The target is a bacterial FCP1 homology domain-containing protein.

Target sequence: MKLYLDIDGVLLTSRQTKAAENVEELIIFAVQNFDCYWLTTHCKGNARQALNYLKNYFPINIVDVLRKVKATNWDTLKTEGIDFSSNFIWLEDYPLNAEKLVLKKNKSLNNLIEINLNQEHELLNIVKKLKILINEQHLKLI

Starting minibinder: NAQRKRVRKKAKALLKELKDAAGEGNKMHMQKIFDQFLFYKERVKGIDPEFLEKEKKQFQKIIAEN

Computed backbone of the complex, before any changes:
Amino acid sequence: MKLYLDIDGVLLTSRQTKAAENVEELIIFAVQNFDCYWLTTHCKGNARQALNYLKNYFPINIVDVLRKVKATNWDTLKTEGIDFSSNFIWLEDYPLNAEKLVLKKNKSLNNLIEINLNQEHELLNIVKKLKILINEQHLKLI
Amino acid sequence: NAQRKRVRKKAKALLKELKDAAGEGNKMHMQKIFDQFLFYKERVKGIDPEFLEKEKKQFQKIIAEN
Repeated sequence: MKLYLDIDGVLLTSRQTKAAENVEELIIFAVQNFDCYWLTTHCKGNARQALNYLKNYFPINIVDVLRKVKATNWDTLKTEGIDFSSNFIWLEDYPLNAEKLVLKKNKSLNNLIEINLNQEHELLNIVKKLKILINEQHLKLI
Repeated sequence: NAQRKRVRKKAKALLKELKDAAGEGNKMHMQKIFDQFLFYKERVKGIDPEFLEKEKKQFQKIIAEN
């Protein structure tokens, strides 16, 4: 299953930019269990750009885990970088209305998980949700 | 020019998103929309920089007014 990751508002807080609470648990779990891709303005066709940015906020052991996250190509809408022929999840804090419309047209609106880092334990709850989704995926393969 | 028409169409779509966010008073969403425009502007090829700066100024005007 593919997992598309935003950085701002998902892995880093937006107002006083810092590592989101419990982000290390999410990163470790995501990279171990999903085929991970950047959907972020910090990745201009090169995943190294995202890592260079994140070195300012994460310890080196976490940055090393993130080396497995792949780049995407998109112009103005992040949905342009999504492979709709694959099963996927997209973690995003503020999807554009046009992006939601593309998801709806592709019957994929439920593949979007909107992140709100103002919620207590948000990323731990997201890990729990991803565990359920990946277990459901494994059952379908059997 | 087909490339200029494509750029204007994409910019116009993001401007609509920006105007809607401004009407809702959502300043963080407005910044995210502008960041996605700047991401596009830096990557688009075959367009003169002055045309792109003109499109950028339309975003900046809405942000300044809200």

All structures and changes in binding described here are predictions, not measurements.

Problem: Round 1 makes R43K in the binder's second helix. What comes of exchanging one positive side chain for another?

Solution: The mutation is predicted to weaken binding greatly. Binder R43 rests against target K44 and hydrogen-bonds to its backbone, whereas the lysine variant cannot be placed reliably on the target. Lysine keeps the charge but has fewer hydrogen-bond donors, though the contacts do not establish this as the cause. The starting design stays.

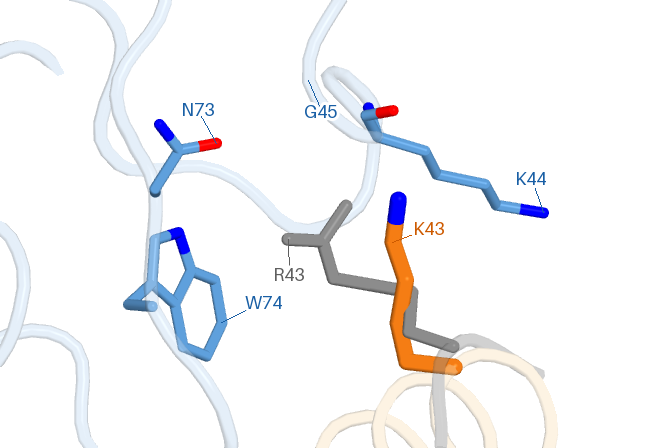
R43K is overlaid on the earlier pose near target K44, G45, N73 and W74, with the old side chain gray, the new one orange and target residues blue. In every panel, a dashed line is a polar contact in that particular model; the text goes by what most predictions agree on, which may be fewer bonds.

Problem: Round 2 tries R6L/E17V. How does the first helix fare with hydrophobic residues in place of charged ones?

Solution: The pair comes out behind in the prediction and is dropped. Binder R6 forms a salt bridge with target D75, while L6 finds no lasting partner. Binder E17 lies against target L96 and N97 and hydrogen-bonds to the backbone of N97 and A98, but valine only grazes A98. Either polar loss could matter, and a new hydrogen bond from binder K32 to the target Y94 backbone appears not to compensate.

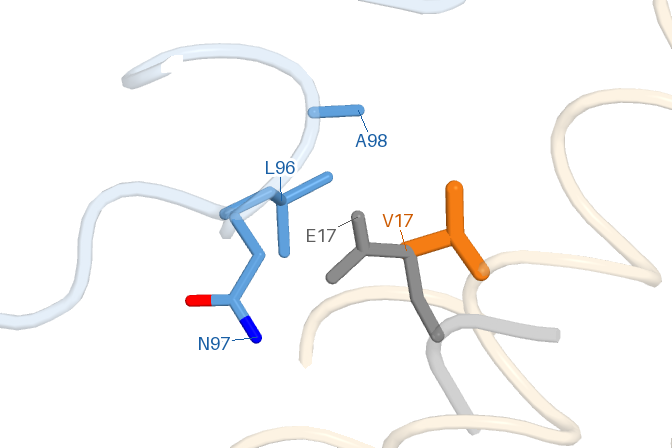
E17V is shown with target L96, N97 and A98.

Problem: Round 3 changes neighbors in the second helix with F39Y/Y40N. What follows?

Solution: The pair is predicted to be roughly neutral, so the starting design remains. Binder Y39 keeps a ring against target T41, K44 and W74, trades C43 for D75, and hydrogen-bonds to the W74 backbone. Binder N40 still touches target D75 and T76 and adds a hydrogen bond to T76. Elsewhere, binder K32 gains a bond to the target D8 backbone, while binder R6 and E42 lose their salt bridges. Gains and losses may cancel.

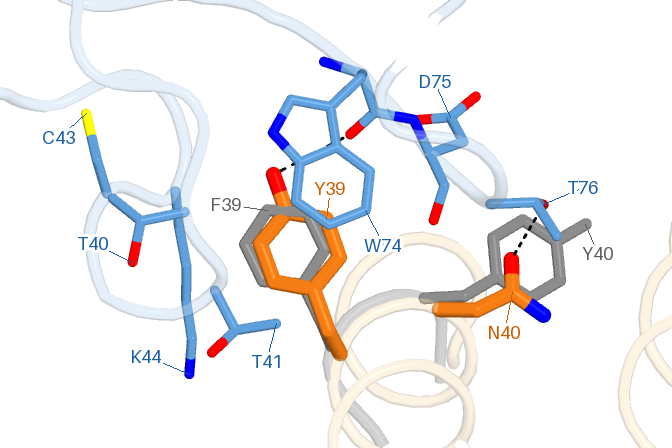
F39Y/Y40N appears among target T41, C43, K44, W74, D75 and T76.

Problem: Round 4 shortens a side chain in each of the first two helices. How does E17D/K32N compare?

Solution: It is far inferior by the score, and no dependable complex emerges. In the best design so far, binder K32 forms salt bridges with an acidic cluster on the target, D6, E92 and D93. Asparagine lacks that charge, and aspartate at binder position 17 may fall short of the backbone that glutamate reaches. Their effects cannot be separated.

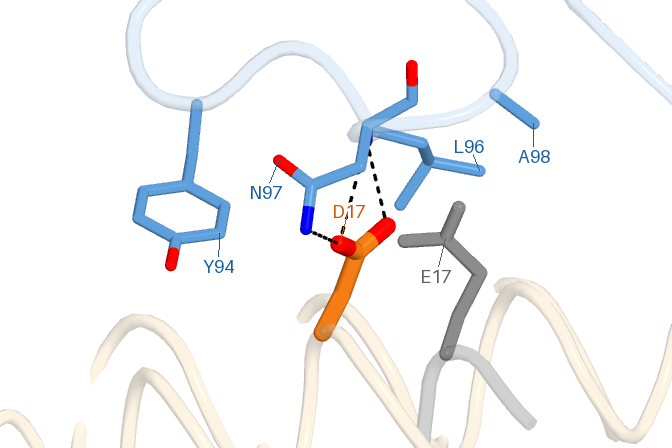
E17D is drawn beside target Y94, L96, N97 and A98.

Problem: Round 5 places E24T in the first helix. Does it matter?

Solution: The calculation strongly disfavors it. Binder E24 has no stable contact with the target, yet the variant loses any well-defined placement. The contacts do not explain this. Threonine's branched side chain suits helices less well, so an effect on the binder's own shape is possible.

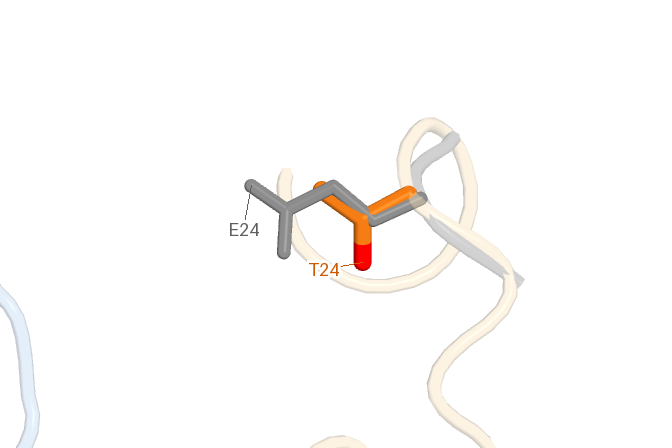
E24T is overlaid on the earlier pose, with no target residue near enough to draw.

Problem: Round 6 replaces acidic residues in the first helix through E17R/D20P. What is the effect?

Solution: The pair is predicted to be highly deleterious, leaving the binder's position uncertain. Arginine cannot accept hydrogen bonds from the target N97 and A98 backbone as glutamate can. Binder D20 only brushes target N97, but proline there could distort the helix. Either mutation might be responsible.

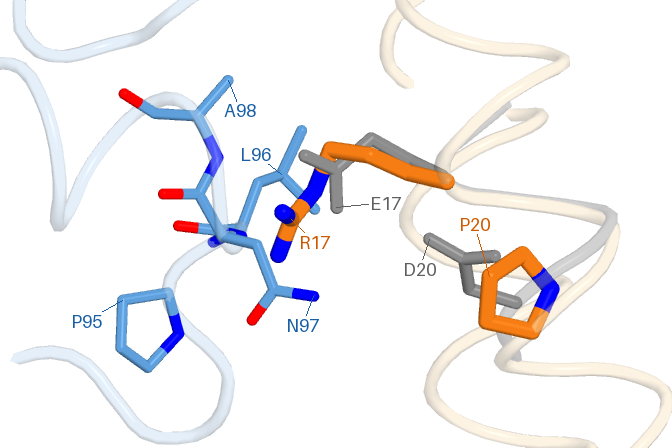
E17R/D20P is superimposed on the earlier pose by target P95, L96, N97 and A98.

Problem: Round 7 returns to the second helix with F39I/E42A. Where does this variant rank?

Solution: It comes out far behind in the prediction, without a trustworthy docking arrangement. The mutations remove the binder ring that lies against target T41, C43, K44 and W74, along with the binder's salt bridge to K44. Isoleucine may cover this patch poorly, and alanine cannot pair with a charge.

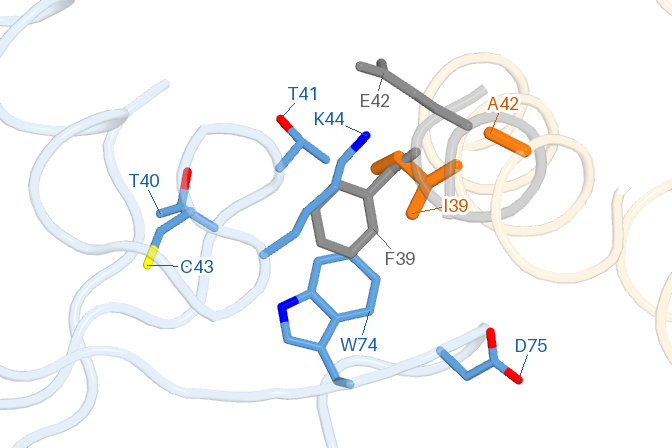
F39I/E42A is shown near target T41, C43, K44 and W74.

Problem: Round 8 puts leucine and tryptophan into the second helix. What does K32L/F39W do?

Solution: It is predicted to weaken binding sharply, and the complex is too uncertain to interpret. Leucine at binder position 32 would offer no countercharge to target D6, E92 and D93. Tryptophan keeps binder position 39 aromatic but may be too bulky, which this pairing cannot settle.

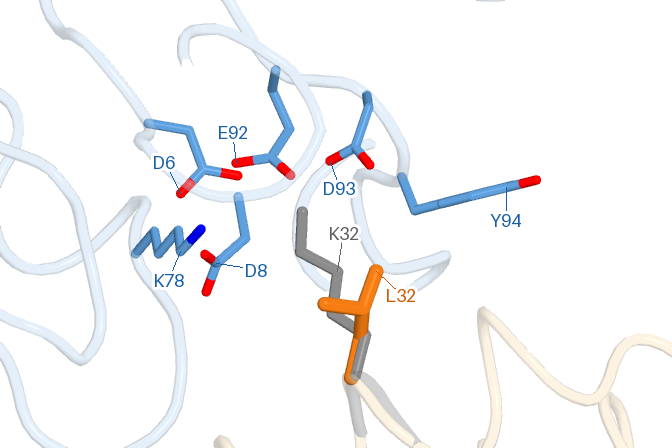
K32L is laid onto the earlier pose among target D6, D8, K78, E92, D93 and Y94.

Problem: Round 9 combines mutations in the second and third helices. How does R43K/Q58K fare?

Solution: It comes out ahead in the prediction and becomes the best design so far. Binder K43 gives up arginine's contacts with target K44 for a salt bridge to D75 and a hydrogen bond to the W74 backbone. Binder H29 also gains a bond to the target P95 backbone. Since R43K alone does badly, Q58K makes the difference from round 1, yet neither residue at position 58 steadily touches the target. The contacts leave its influence unexplained.

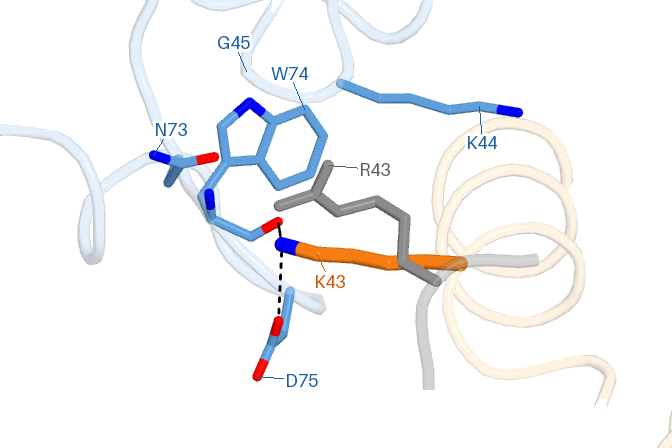
R43K appears with target K44, G45, N73, W74 and D75.

Problem: Round 10 applies Y40T/K43H to the second helix of that design. What happens?

Solution: The variant is inferior by the score and is set aside. Binder T40 touches target D75 and bonds to its backbone, but loses the tyrosine's contact with T76. Binder H43 leans on target K44 and D75 without lysine's salt bridge or hydrogen bond. Less reach and less charge may both contribute, as may the lost contacts of binder E17 with target A98 and binder H29 with target P95.

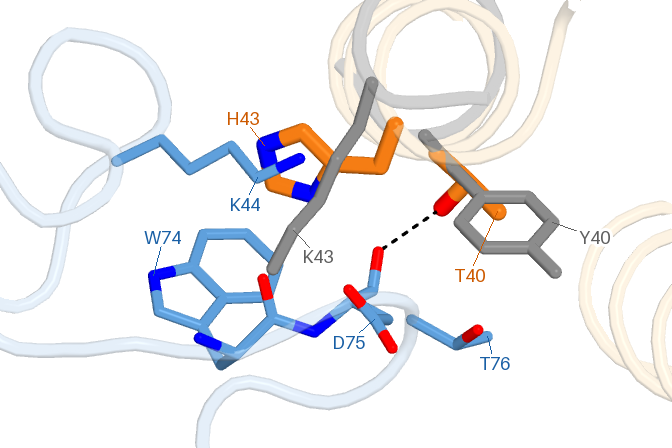
Y40T/K43H is drawn with target K44, W74, D75 and T76.

Problem: Round 11 enlarges a first-helix side chain with A13L. What does the extra bulk do?

Solution: The calculation favors it, and it is carried forward. Binder A13 has no lasting target contact, while leucine lightly touches target L77 and A98, plausibly adding some hydrophobic burial. Other contacts shift too: binder M28 reaches target S14, binder D35 approaches the like-charged target D8, and binder K10 loses its salt bridge to target D75. The benefit may therefore not be purely local.

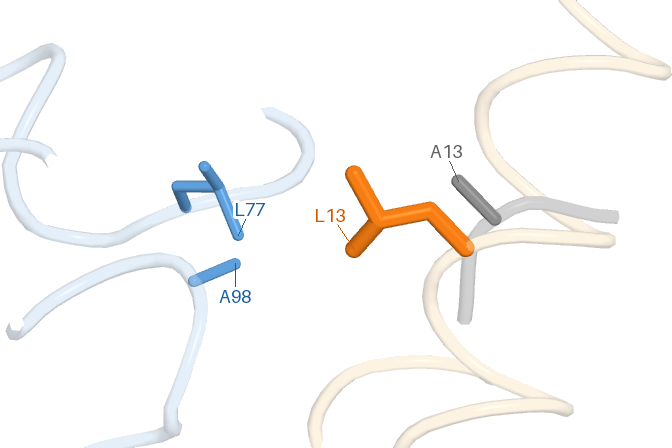
A13L is shown beside target L77 and A98.

Problem: Round 12 adds a ring to the first helix and removes one from the second. How does L13F/Y40L compare?

Solution: It is far inferior by the score to the best design so far. Binder F13 settles against target A98, but binder E17 loses its hold on target L96 and N97, perhaps displaced by the ring. Binder L40 keeps target D75 and loses T76. A restored salt bridge between binder K10 and target D75 is apparently not enough.

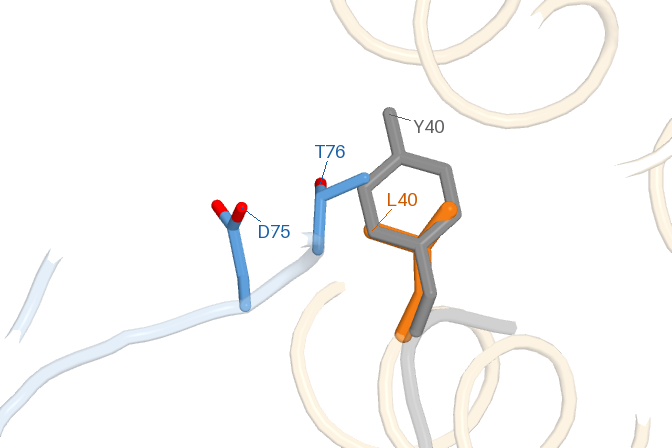
Y40L appears next to target D75 and T76.

Problem: Round 13 makes H29K/Y40F, both in the second helix. What is the result?

Solution: The pair is predicted to be beneficial, and both mutations are kept. Binder K29 preserves histidine's packing against target Y94 and adds a hydrogen bond to N97, which suits its long, flexible side chain. Binder F40 covers target D75 and T76 as tyrosine does, suggesting that the hydroxyl is dispensable. Neither mutation is tested alone, so the credit belongs to the pair.

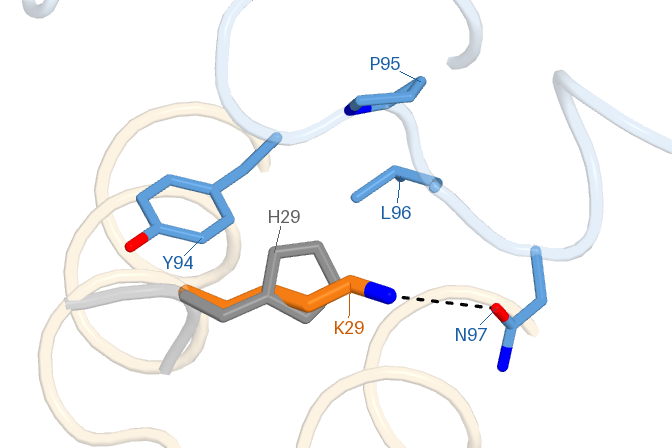
H29K is drawn with target Y94, P95, L96 and N97.

Problem: Round 14 makes a first-helix position polar and a second-helix position hydrophobic. What comes of L14N/Q36L?

Solution: The calculation heavily disfavors the exchange. Binder N14 loses leucine's contact with target T76. Binder L36 still sits against target W74 and L96, but cannot make glutamine's hydrogen bonds to E99 and the T76 backbone. Binder F39 also parts from target W74. Packing alone may be insufficient at position 36, although the loss at 14 could matter as much.

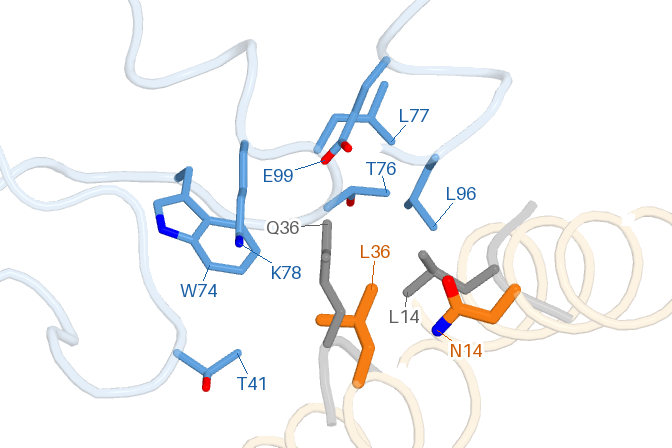
L14N/Q36L is shown among target W74, T76, L96 and E99.

Problem: Round 15 introduces a positive charge into the second helix with I33R. How does the design respond?

Solution: The mutation is predicted to be strongly deleterious. Binder I33 makes a hydrophobic contact with target L96. Arginine still touches L96, adds Y94 and hydrogen-bonds to the Y94 and P95 backbone, but the binder shifts, separating its L14 from target T76 and its M28 from target S14. Accommodating the long, charged side chain seems to cost more than the new bonds return.

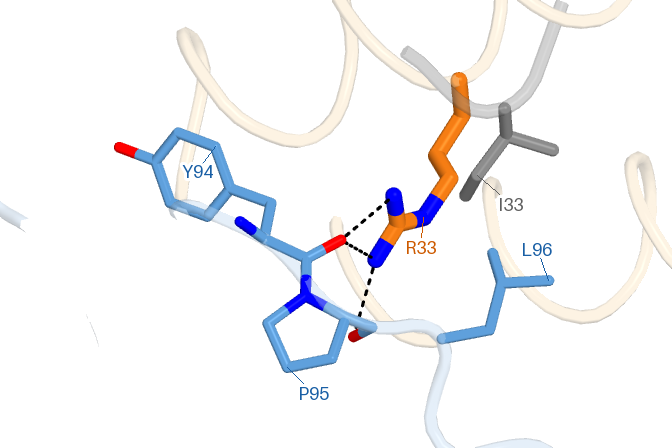
I33R appears beside target Y94, P95 and L96.

Problem: Round 16 alters the first two helices with E17M/Q36K. Where does it stand?

Solution: It falls far behind in the prediction. The binder adopts a different pose, in which neither new residue holds a contact with the target. Methionine is a poor hydrogen-bond acceptor and lysine's amine only donates, so losing the bonds of binder E17 and Q36 plausibly removes what orients the helices.

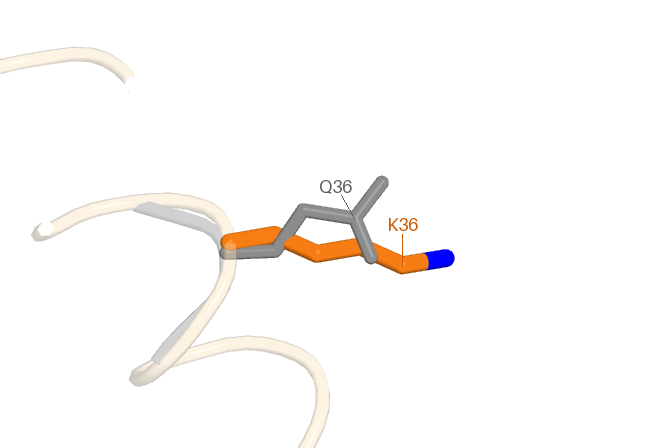
Q36K is shown with the old binder laid onto the new pose and no target residue within drawing range.

Problem: Round 17 replaces a lysine in each of the first two helices. What does K10Q/K32I bring?

Solution: It is predicted to weaken binding severely, and no reliable complex results. Binder K10 touches target T76, while binder K32 pairs with target D6, E92 and D93 and bonds to the D8 backbone. Isoleucine can supply none of those polar interactions. Every replacement of K32 fares badly, which suggests that it is an anchor, though each comes with another mutation.

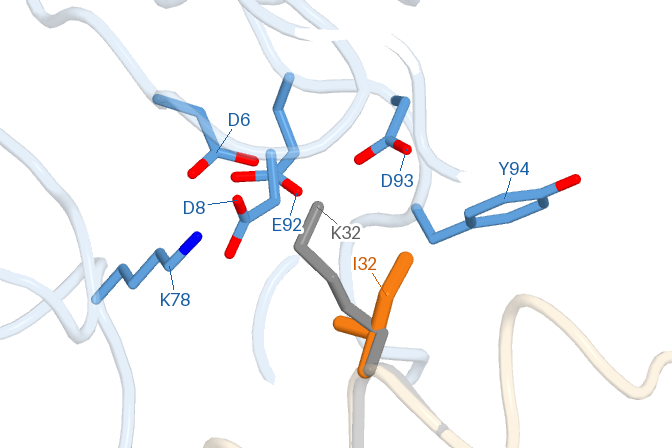
K32I is overlaid on the earlier pose amid target D6, D8, K78, E92, D93 and Y94.

The best design overall comes from round 13. It carries A13L/H29K/Y40F/R43K/Q58K, is far superior to the start by the score, and has a confidently predicted interface.

Its sequence: NAQRKRVRKKAKLLLKELKDAAGEGNKMKMQKIFDQFLFFKEKVKGIDPEFLEKEKKKFQKIIAEN

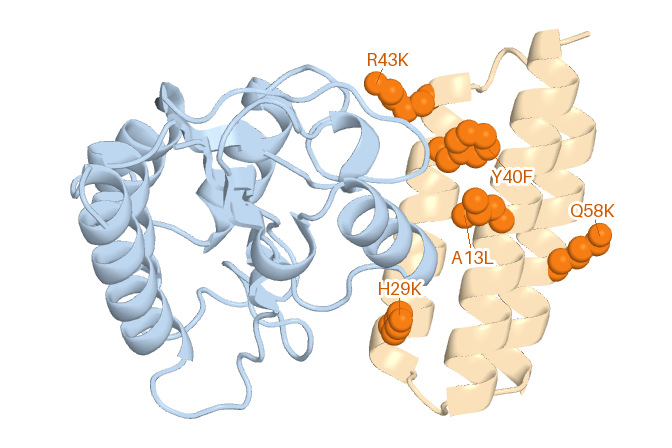
The whole final complex shows the target in pale blue and the binder in pale orange, with side chains that differ from the start as orange spheres.

The predictions favor a binder whose second helix carries most of the interface. They favor lysine at 32 for the target's acidic cluster, a compact hydrophobic residue at 33 for target L96, and glutamine at 36 for hydrogen bonds to target T76 and E99. Binder position 39 appears to suit phenylalanine or tyrosine. At 40, the tolerated residues touch both target D75 and T76, and phenylalanine does well together with lysine at 29. Lysine at 43, which in the final design simply rests against target D75, is favored only alongside lysine at 58.

On the first helix, the predictions favor glutamate at 17 for the target N97 and A98 backbone, with leucines at 13 and 14 near target A98 and T76. They disfavor arginine at 33, threonine at 24, and combinations that strip the polar contacts from binder E17, K32 or Q36.